The target was Peptidase M20 domain-containing protein C757.05c from Schizosaccharomyces pombe.

Target sequence: GPLNFGYLSWGQHSILEQDSVQLISHQSLLPAGDNLISLHKSLVEIESLGGNEVNVSDFLKSYLESKGLTVELQRVSSNPTVRDNVYAYLGSQRNTKVVLTSHIDTVNPFLPYYIEGDKIHGRGSCDAKSSVAAQIFAMLELMSEGKVQEGDLSLLFVVGEEIDGIGMKTVANKLNADWEVAIFGEPTENKLGVGHKGNFRFDVYAHGKACHSGYPQEGFSAIEFLLRQCVKLMDTDLPKSKLLGPSTINIGTIEGGAAANILAAEAKAEVFIRVAEDIETIRDIAEDLFDTEHSEIKVIQYSPPQYLDYDIPGMDTVVLAYATDIPYLSDRKMKIYLFGPGSIREAHGPNEYVTFSQLFEGLNGYKRMVMYNLR

Starting minibinder: DKVEIEVTYNGRTYEYYFETPEKAIRMIKMLLRRIAKRGAKEVTITVTSEDPEELERLAEEIKEALEKLGYKSVEITVEGNKVTITAKE

Predicted complex (target, then binder):
Amino acid sequence: GPLNFGYLSWGQHSILEQDSVQLISHQSLLPAGDNLISLHKSLVEIESLGGNEVNVSDFLKSYLESKGLTVELQRVSSNPTVRDNVYAYLGSQRNTKVVLTSHIDTVNPFLPYYIEGDKIHGRGSCDAKSSVAAQIFAMLELMSEGKVQEGDLSLLFVVGEEIDGIGMKTVANKLNADWEVAIFGEPTENKLGVGHKGNFRFDVYAHGKACHSGYPQEGFSAIEFLLRQCVKLMDTDLPKSKLLGPSTINIGTIEGGAAANILAAEAKAEVFIRVAEDIETIRDIAEDLFDTEHSEIKVIQYSPPQYLDYDIPGMDTVVLAYATDIPYLSDRKMKIYLFGPGSIREAHGPNEYVTFSQLFEGLNGYKRMVMYNLR
Amino acid sequence: DKVEIEVTYNGRTYEYYFETPEKAIRMIKMLLRRIAKRGAKEVTITVTSEDPEELERLAEEIKEALEKLGYKSVEITVEGNKVTITAKE
């Protein structure tokens, strides 16, 4: 049967719960009848598939207000549904030194909450409601310990990260709050992300002139042209980053032609490059190969790599292959960290989970990162 | 031997890492042509290699490439296992 982890809070309160009535208890700020696991459960049980986040936003507003925080709902959109970001802080000082931030939407489909052994299953249990819950409890515990005060720390939870990024884009453009340090929550196996590669996706449309294949001088093969140019791309040494490693090329689809005895009049490829460094040079290479008299490029996605802060002593680091909302804030003068419970390998799949130990390690990691940056 | 190259132009610095000097030469020549096409008035390239002969050859190849691209002032500074090439329009 499933393991009982009801004593997972023992490390947080057991010393202070040893019946010392003479000690001033930090528990005066702790939520009555609430803990990291119960908050995580509540969040995961609220469906918040991308575009349908309002119920989790409303829950967070009520929950955080009940803990004594000032909460602003930032309207991102009203059509087809209400979508609100959640910004929370102590007192009236909206500008804080540190912000803990993560997203509250999940990918499709919804998966029900359940516990199996040491694993907590459900859609969003890892990505990213584990970070949301851990970040909230990091703030609540630091408040109760007397380690943060007005102006030190805020919480920012955004919609739409998995689909359109509109939540963080709206923050960047309209929230009008200033921070010196932002700590983004995503599954990093509780390691500091040193950066992530960028994305350059484009379609190539090649054009030829059909003719009978026995008389190729009468036409021009779109397929042959496209294949030769794709091989040239794959043989090109793309920019490499010492920190992020190599850029990579994926020719995801290739198609064209009508029949074996006819030179192809049209061909198309879909190309996805994971960019480690110098996206502008990579674009120039692609344009030299594909923006010609015989073809054109349609750019679908163009985002440079992101480099992050990882200067906290004693914390392990990782290079991440996935993209985040971080680029929307990358132009600001602040430190930016990426850190959170669980593995991306489990996050978007049919068996998403996070473990109890990962959650508690994540909580402690966020507390450590906040205290390091408040020094 | 591994080669590290740092390129600065238009207020930005890019760091590249190559497993072989042959890959480094091919990439840097392509990069310099594109930097010149983007109108960069000044380019600084720092090459780091543990093999002094490879370092010298890389520096000469980079200087020649910059001169062919029209940079009129190309200065080379050597410091240990590093060579810095600064080119001005």
């Amino acid at each position: 049967g499933p393991l009982n982890f009801g004593y997972l809070s023992w490390g947080q309160h057991s010393i202070l719960e040893q019946d010392s009535v003479q000690l001033i208890s930090h528990q005066s700020l702790l939520p009555a009848g609430d803990n990291l696991i119960s908050l995580h459960k509540s969040l995961v049980e609220i469906e918040s598939l991308g575009g349908n986040e309002v119920n989790v936003s409303d829950f967070l507003k009520s929950y955080l207000e009940s803990k004594g925080l000032t909460v602003e709902l930032q309207r991102v959109s009203s059509n087809p549904t209400v979508r609100d970001n959640v910004y929370a802080y102590l007192g009236s000082q909206r500008n804080t030194k540190v912000v803990l931030t993560s997203h509250i939407d999940t990918v499709n489909p919804f998966l029900p909450y359940y516990i199996e052994g040491d694993k907590i299953h459900g859609r969003g249990s890892c990505d990213a409601k584990s970070s949301v819950a851990a970040q909230i409890f990091a703030m609540l515990e630091l408040m109760s310990e007397g380690k943060v005060q007005e102006g030190d720390l805020s919480l920012l939870f955004v919609v739409g990260e998995e689909i359109d990024g509109i939540g963080m884009k709206t923050v960047a453009n309209k929230l009008n709050a200033d921070w010196e340090v932002a700590i983004f929550g995503e599954p990093t196996e509780n390691k500091l992300g040193v950066g992530h590669k960028g994305n350059f996706r484009f379609d190539v449309y090649a054009h030829g002139k059909a003719c009978h294949s026995g008389y190729p001088q009468e036409g021009f093969s779109a397929i042959e042209f496209l294949l030769r140019q794709c091989v040239k791309l794959m043989d090109t040494d793309l920019p490499k980053s010492k920190l992020l490693g190599p850029s990579t090329i994926n020719i995801g689809t290739i198609e064209g032609g009508a029949a074996a005895n006819i030179l192809a009049a049209e061909a198309k490829a879909e190309v996805f490059i994971r960019v480690a460094e110098d996206i502008e040079t990579i674009r120039d290479i692609a344009e030299d190969l594909f923006d010609t008299e015989h073809s054109e490029i349609k750019v679908i996605q163009y985002s440079p790599p992101q480099y992050l802060d990882y200067d906290i002593p004693g914390m392990d680091t990782v290079v991440l292959a996935y993209a985040t909302d971080i680029p929307y804030l990358s132009d600001r003068k602040m430190k930016i960290y990426l850190f959170g419970p669980g593995s991306i390998r489990e996050a978007h799949g049919p068996n998403e989970y996070v473990t109890f130990s990962q959650l508690f390690e994540g909580l402690n990691g966020y507390k450590r990162m906040v205290m390091y940056n408040l020094r | 031997d591994k080669v590290e190259i740092e390129v600065t132009y238009n207020g930005r610095t890019y760091e590249y890492y190559f497993e072989t000097p042959e890959k480094a030469i091919r990439m840097i020549k392509m990069l310099l042509r594109r930097i010149a096409k983007r109108g960069a008035k000044e380019v600084t390239i720092t090459v780091t290699s543990e093999d002094p002969e490879e370092l010298e050859r890389l520096a000469e190849e980079i200087k020649e490439a910059l001169e062919k691209l029209g940079y009129k002032s190309v200065e080379i500074t050597v410091e240990g296992n590093k060579v810095t090439i600064t080119a001005k329009e």

Every structure and outcome described here was predicted by a model, and none was measured.

We began with two binder mutations, Glu15 to Arg in the second strand and Met27 to Val in the first helix. The mutant ranked as poorly as the starting design, which remained the parent. Neither could be placed reliably on the target.

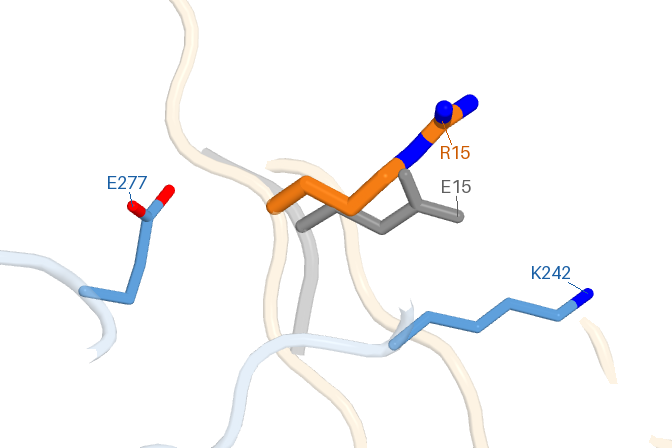
Glu15 to Arg, with the old side chain in gray, the new one in orange and target Lys242 and Glu277 in blue. Throughout, dashed lines are the polar contacts of just the one model drawn; the text counts only contacts that most of the models share.

Next came Tyr16 to Trp in that strand and Met27 to Phe in the helix. The predicted effect was neutral. Even with more aromatic surface, the binder found no definite position.

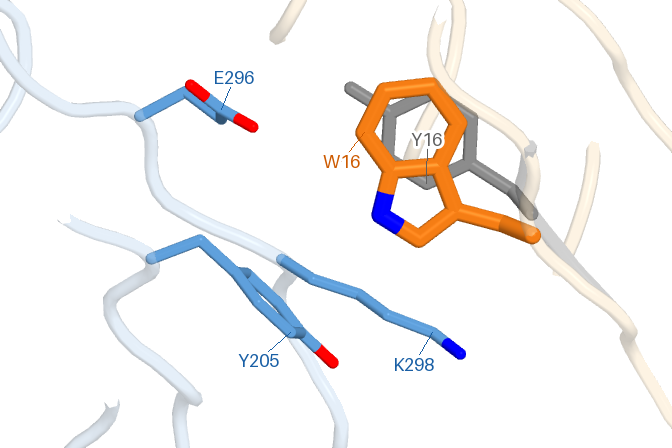
Tyr16 to Trp, with the old binder laid onto the new pose and target Tyr205, Glu296 and Lys298 drawn.

Pairing Met27 to Phe with Met30 to Phe, a helical turn away, left the ranking unchanged. Rigid rings had replaced flexible chains, but the placement was still uncertain.

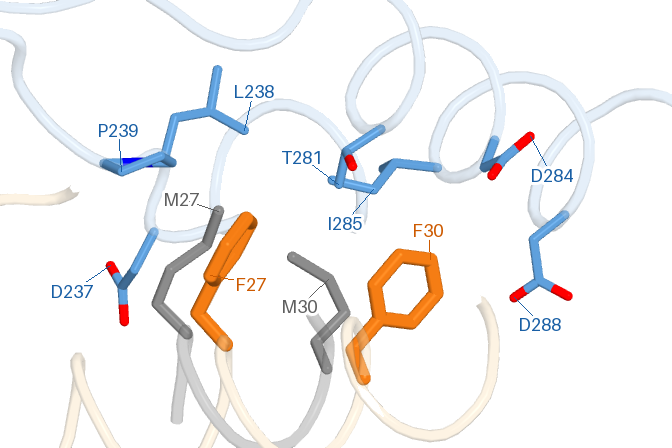
Met27 to Phe and Met30 to Phe, with target Pro239, Thr281 and Ile285.

Lys23 to Trp and Met27 to Phe, both in the helix, also made no difference to the rank. There were still no dependable contacts to interpret.

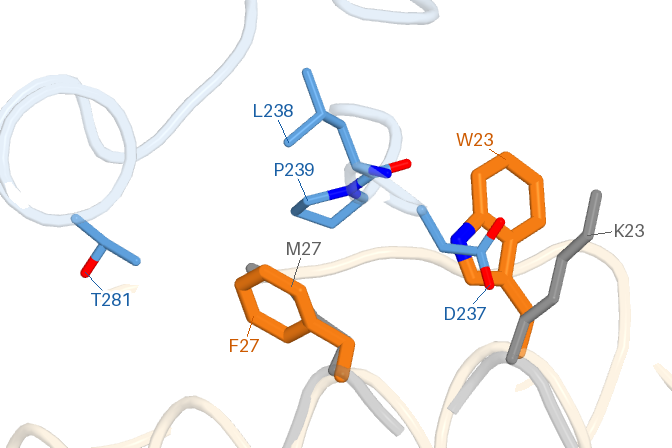
Lys23 to Trp and Met27 to Phe, with target Asp237, Leu238 and Pro239.

Met27 to Phe then came with Arg34 to Met, farther along the helix. This mutant ranked level with the start, and its position was equally unresolved.

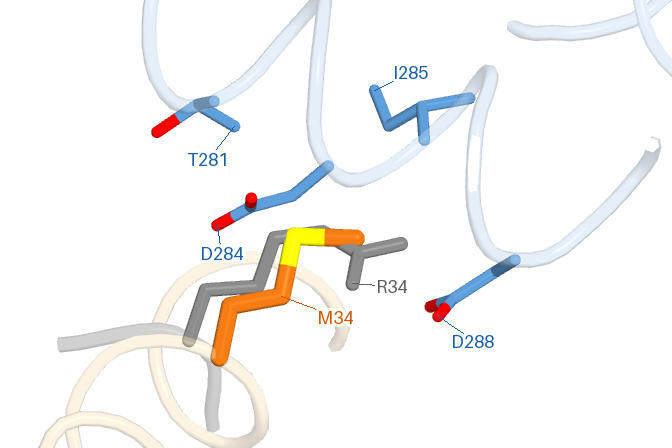
Arg34 to Met, with target Thr281, Asp284, Ile285 and Asp288.

Another helix mutant combined Glu22 to Arg with Met27 to Phe. The predicted effect was positive, and it became the parent. A defined complex emerged, with binder Phe27 resting against target Pro239, although Arg22 made no lasting contact. Phe27 had not been enough in earlier combinations, so the charge reversal may have helped the binder approach this acidic patch, but neither mutation was tested alone.

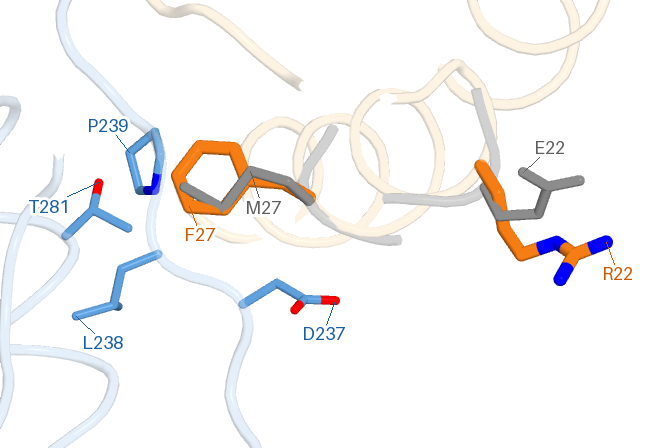
Glu22 to Arg and Met27 to Phe, with target Asp237, Leu238 and Pro239.

With Tyr17 to Glu in the strand and Arg22 to Glu in the helix, the design ranked lower. In the parent, Tyr17 lay against target Lys240, and their backbones shared a hydrogen bond. The mutant had no reliable placement, which could have reflected the lost ring or the added negative charge.

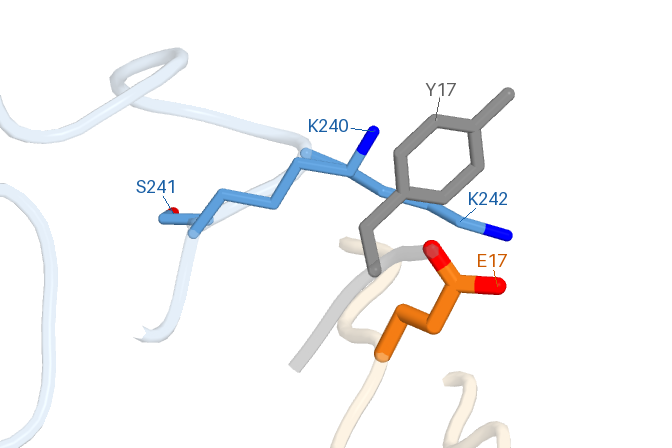
Tyr17 to Glu, with target Lys240, Ser241 and Lys242.

The helix mutations Arg22 to Glu, Lys23 to Met and Met30 to Phe together had a negative predicted effect. Binder Lys23 had leaned on target Asp237, and binder Met30 on target Thr281 and Ile285. Afterward the arrangement became uncertain, and no single mutation could be blamed.

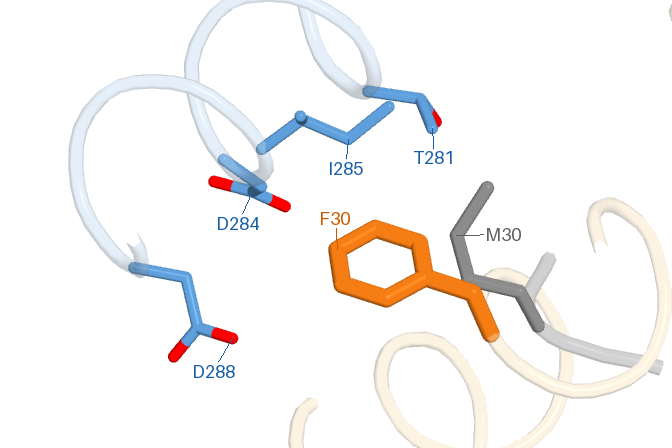
Met30 to Phe, with target Thr281, Asp284, Ile285 and Asp288.

Arg12 to Tyr in the strand, together with Arg22 to Glu, ranked lower too. Tyrosine could not replace the salt bridge from binder Arg12 to target Glu280, and the complex lost definition. Every mutant restoring Glu22 had fared this way, suggesting that an acid there was unfavorable, though other mutations always accompanied it.

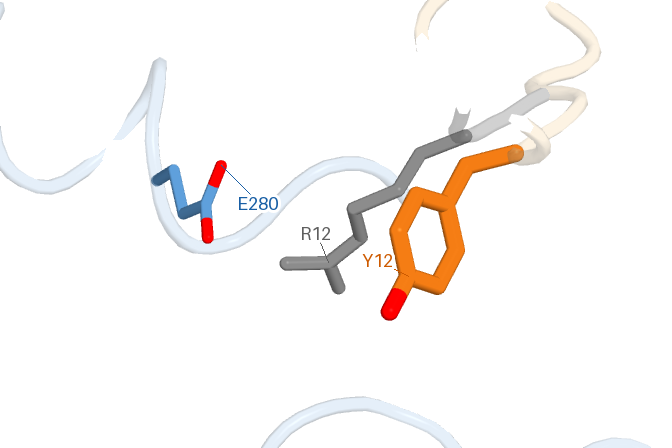
Arg12 to Tyr, with target Glu280.

We then came to Phe27 to Trp, alone in the helix. It ranked far higher and became the parent. Where phenylalanine had met only target Pro239, tryptophan also reached Leu238, Thr281 and Ile285. The larger ring probably covered this mostly nonpolar patch more fully, outweighing the contact lost between binder Met30 and target Ile285.

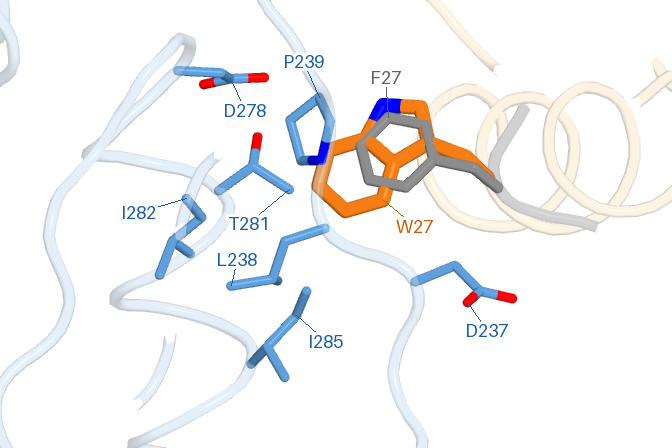
Phe27 to Trp, with target Leu238, Pro239, Thr281 and Ile285.

For Trp27 to Phe, Met30 to Ile and Arg33 to Glu, all in the helix, the predicted effect was strongly negative. The parent had broad packing from Trp27 and a contact from Met30 to target Thr281, whereas the mutant could not be placed with confidence. Binder Arg33 had no steady partner, but a glutamate there may have been repelled by the acidic target surface. The smaller ring could also have contributed.

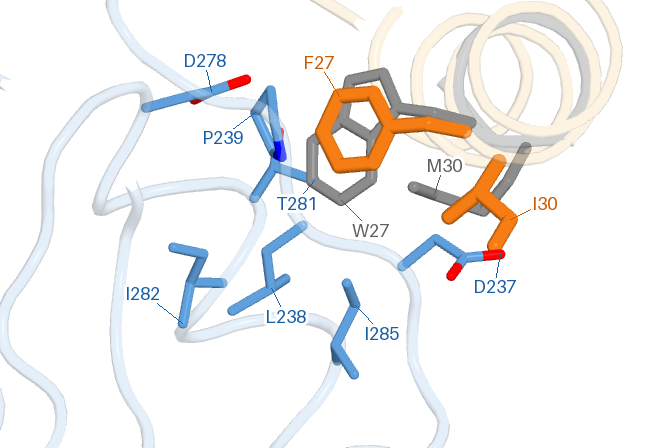
Trp27 to Phe and Met30 to Ile, with target Pro239, Thr281 and Ile285.

The next mutant carried Lys2 to Glu in a loop, plus Arg26 to Trp, Trp27 to Phe and Met30 to Ile in the helix. It ranked slightly higher and was carried forward. Binder position 2, previously unengaged, formed a salt bridge with target Lys240. Position 26 traded a salt bridge to target Asp237 for packing against Thr236, Ile285 and Leu289. Binder Phe27 touched target Pro239, Asp278, Thr281 and Ile285, while Ile30 reached beyond target Thr281 to Asp284 and Ile285.

The whole binder shifted, too. Its Phe18 met target Leu238, and its Glu19 and Thr20 gained backbone hydrogen bonds to target Asp237. In exchange, its Arg12, Tyr14 and Glu15 let go of target Glu280, Asp278 and Glu277, respectively, which may explain the small net gain. Phe27 and Ile30 were evidently acceptable here, casting more suspicion on the previous mutant's Glu33.

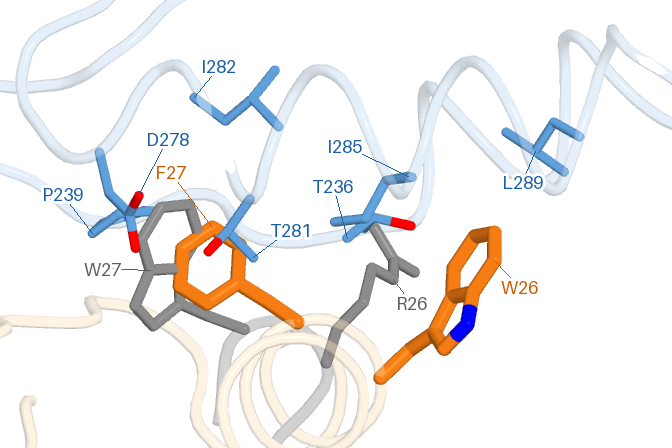
Trp27 to Phe and Arg26 to Trp, with the old binder laid onto the new pose and target Thr236, Pro239, Ile285 and Leu289 drawn.

A single loop mutation, Glu19 to Tyr, ranked far lower. Binder Glu19 had made a backbone hydrogen bond to target Asp237, and the mutant had no settled position. Tyrosine has the same backbone groups, so that contact alone did not explain the drop.

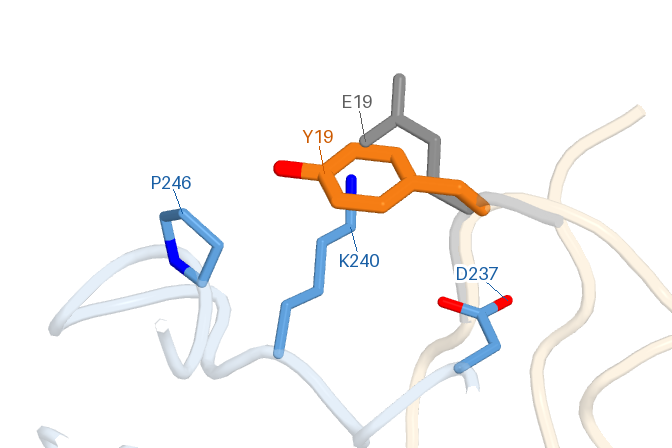
Glu19 to Tyr, with target Asp237, Lys240 and Pro246.

Back in the helix, Trp26 to Tyr with Lys37 to Arg had a positive predicted effect and gave us a new parent. Tyr26 preserved the packing against target Thr236, Ile285 and Leu289 and added a hydrogen bond to Asp288. Binder Ile30 also reached that aspartate. Binder Arg34 gave up packing on target Asp284 while gaining a salt bridge to Asp278 and a hydrogen bond to Thr281. Neither residue at binder position 37 held a steady contact, so tyrosine's hydroxyl was the likelier contributor, although it was not isolated.

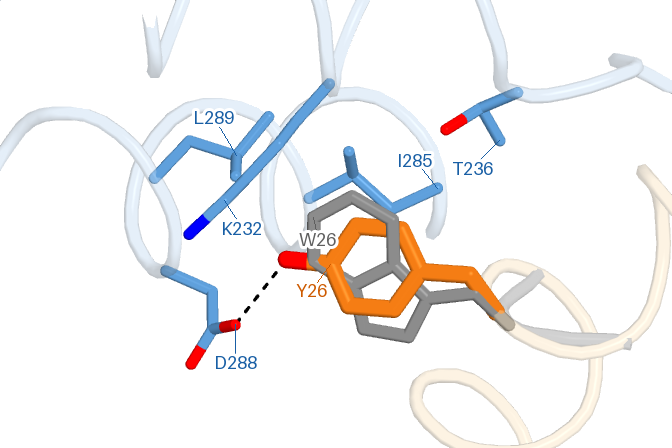
Trp26 to Tyr, with target Thr236, Ile285, Asp288 and Leu289.

Changing Tyr17 to Gln in the strand left the rank about the same, and the parent stayed. Glutamine kept the backbone hydrogen bond to target Lys240 and the packing against Lys240 and Lys242, but lost the hydrogen bond to Lys242. Binder Asp1 took over from Glu2 in pairing with target Lys240, and binder Glu19 came near the like charge of target Asp237. The ring itself seemed dispensable.

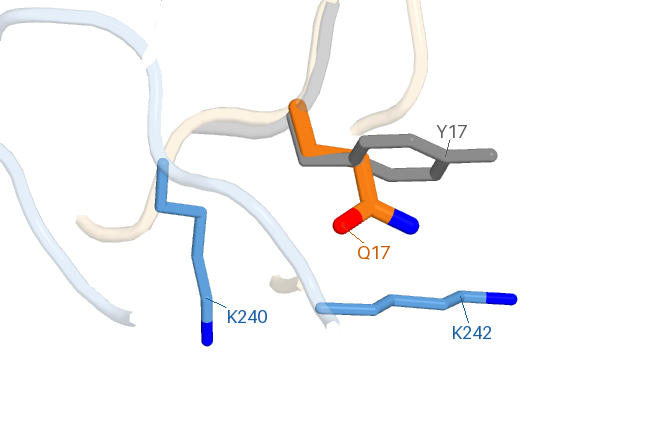
Tyr17 to Gln, with target Lys240 and Lys242.

Changing Phe27 to Gln in the helix had a strongly negative predicted effect. The ring had sat against target Pro239, Asp278, Thr281 and Ile285, and without it no reliable complex was found. A flexible polar amide was probably a poor substitute on a patch that had accommodated both phenylalanine and tryptophan.

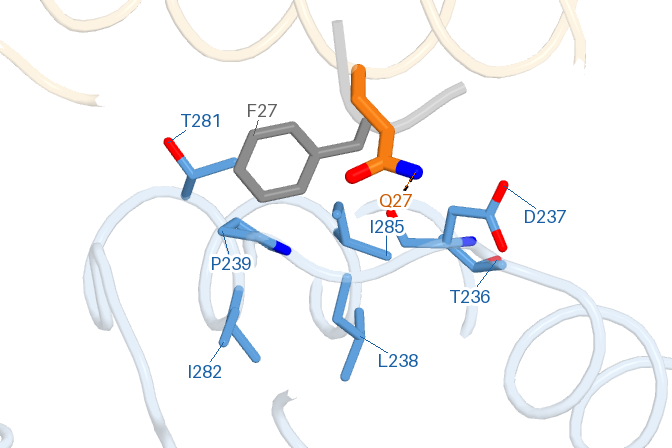
Phe27 to Gln, with target Pro239, Thr281 and Ile285.

Arg12 to Glu and Glu15 to Thr in the strand came with Ala24 to Ser in the helix. The mutant ranked about level with the parent and was not kept. Binder position 12 remained unengaged, position 15 lost a glancing contact with target Glu277, and position 24 still only brushed target Asp237. Binder Tyr17 lost its hydrogen bond to target Lys242, again with little apparent cost.

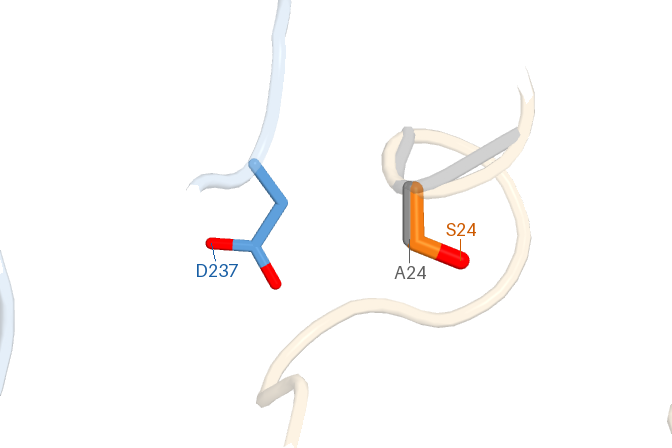
Ala24 to Ser, with target Asp237.

The best design was therefore the mutant that introduced Tyr26 and Arg37, having inherited Glu2, Arg22, Phe27 and Ile30. It ranked far higher than the start, with a confidently predicted interface.

Final sequence: DEVEIEVTYNGRTYEYYFETPRKAIYFIKILLRRIARRGAKEVTITVTSEDPEELERLAEEIKEALEKLGYKSVEITVEGNKVTITAKE

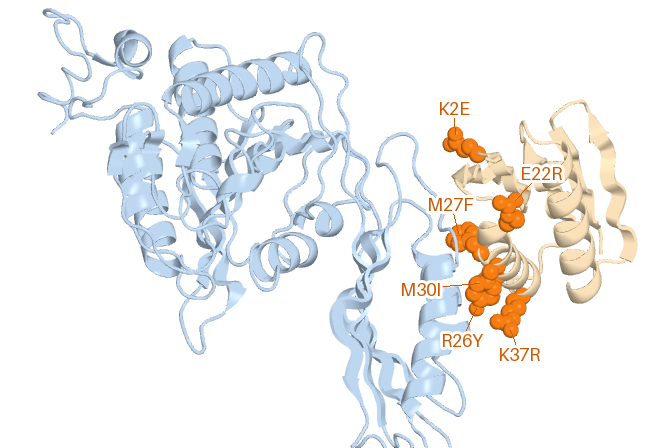
The whole final complex, with the target in pale blue, the binder in pale orange and side chains that differ from the start as orange spheres.

Overall, the predictions favored a binder helix with nonpolar side chains over target Pro239, Thr281, Ile285 and Leu289. Position 27 called for an aromatic ring, and isoleucine fitted at 30. Tyrosine suited 26, where it could both pack and hydrogen-bond to target Asp288. Farther along, binder Arg33, Arg34 and Arg38 paired with the target's acidic rim of Asp278, Glu280, Asp284 and Asp288.

Beside the helix, binder Tyr16 and Phe18 covered target Pro239. Backbone hydrogen bonds tied binder position 17, which accepted tyrosine or glutamine, to target Lys240, and positions 19, 20 and 23 to target Asp237. Binder Glu2 and Glu19 supplied salt bridges to target Lys240. The predictions argued against glutamine at binder position 27 and tyrosine at 19 and, less certainly, against glutamate at 22 or 33.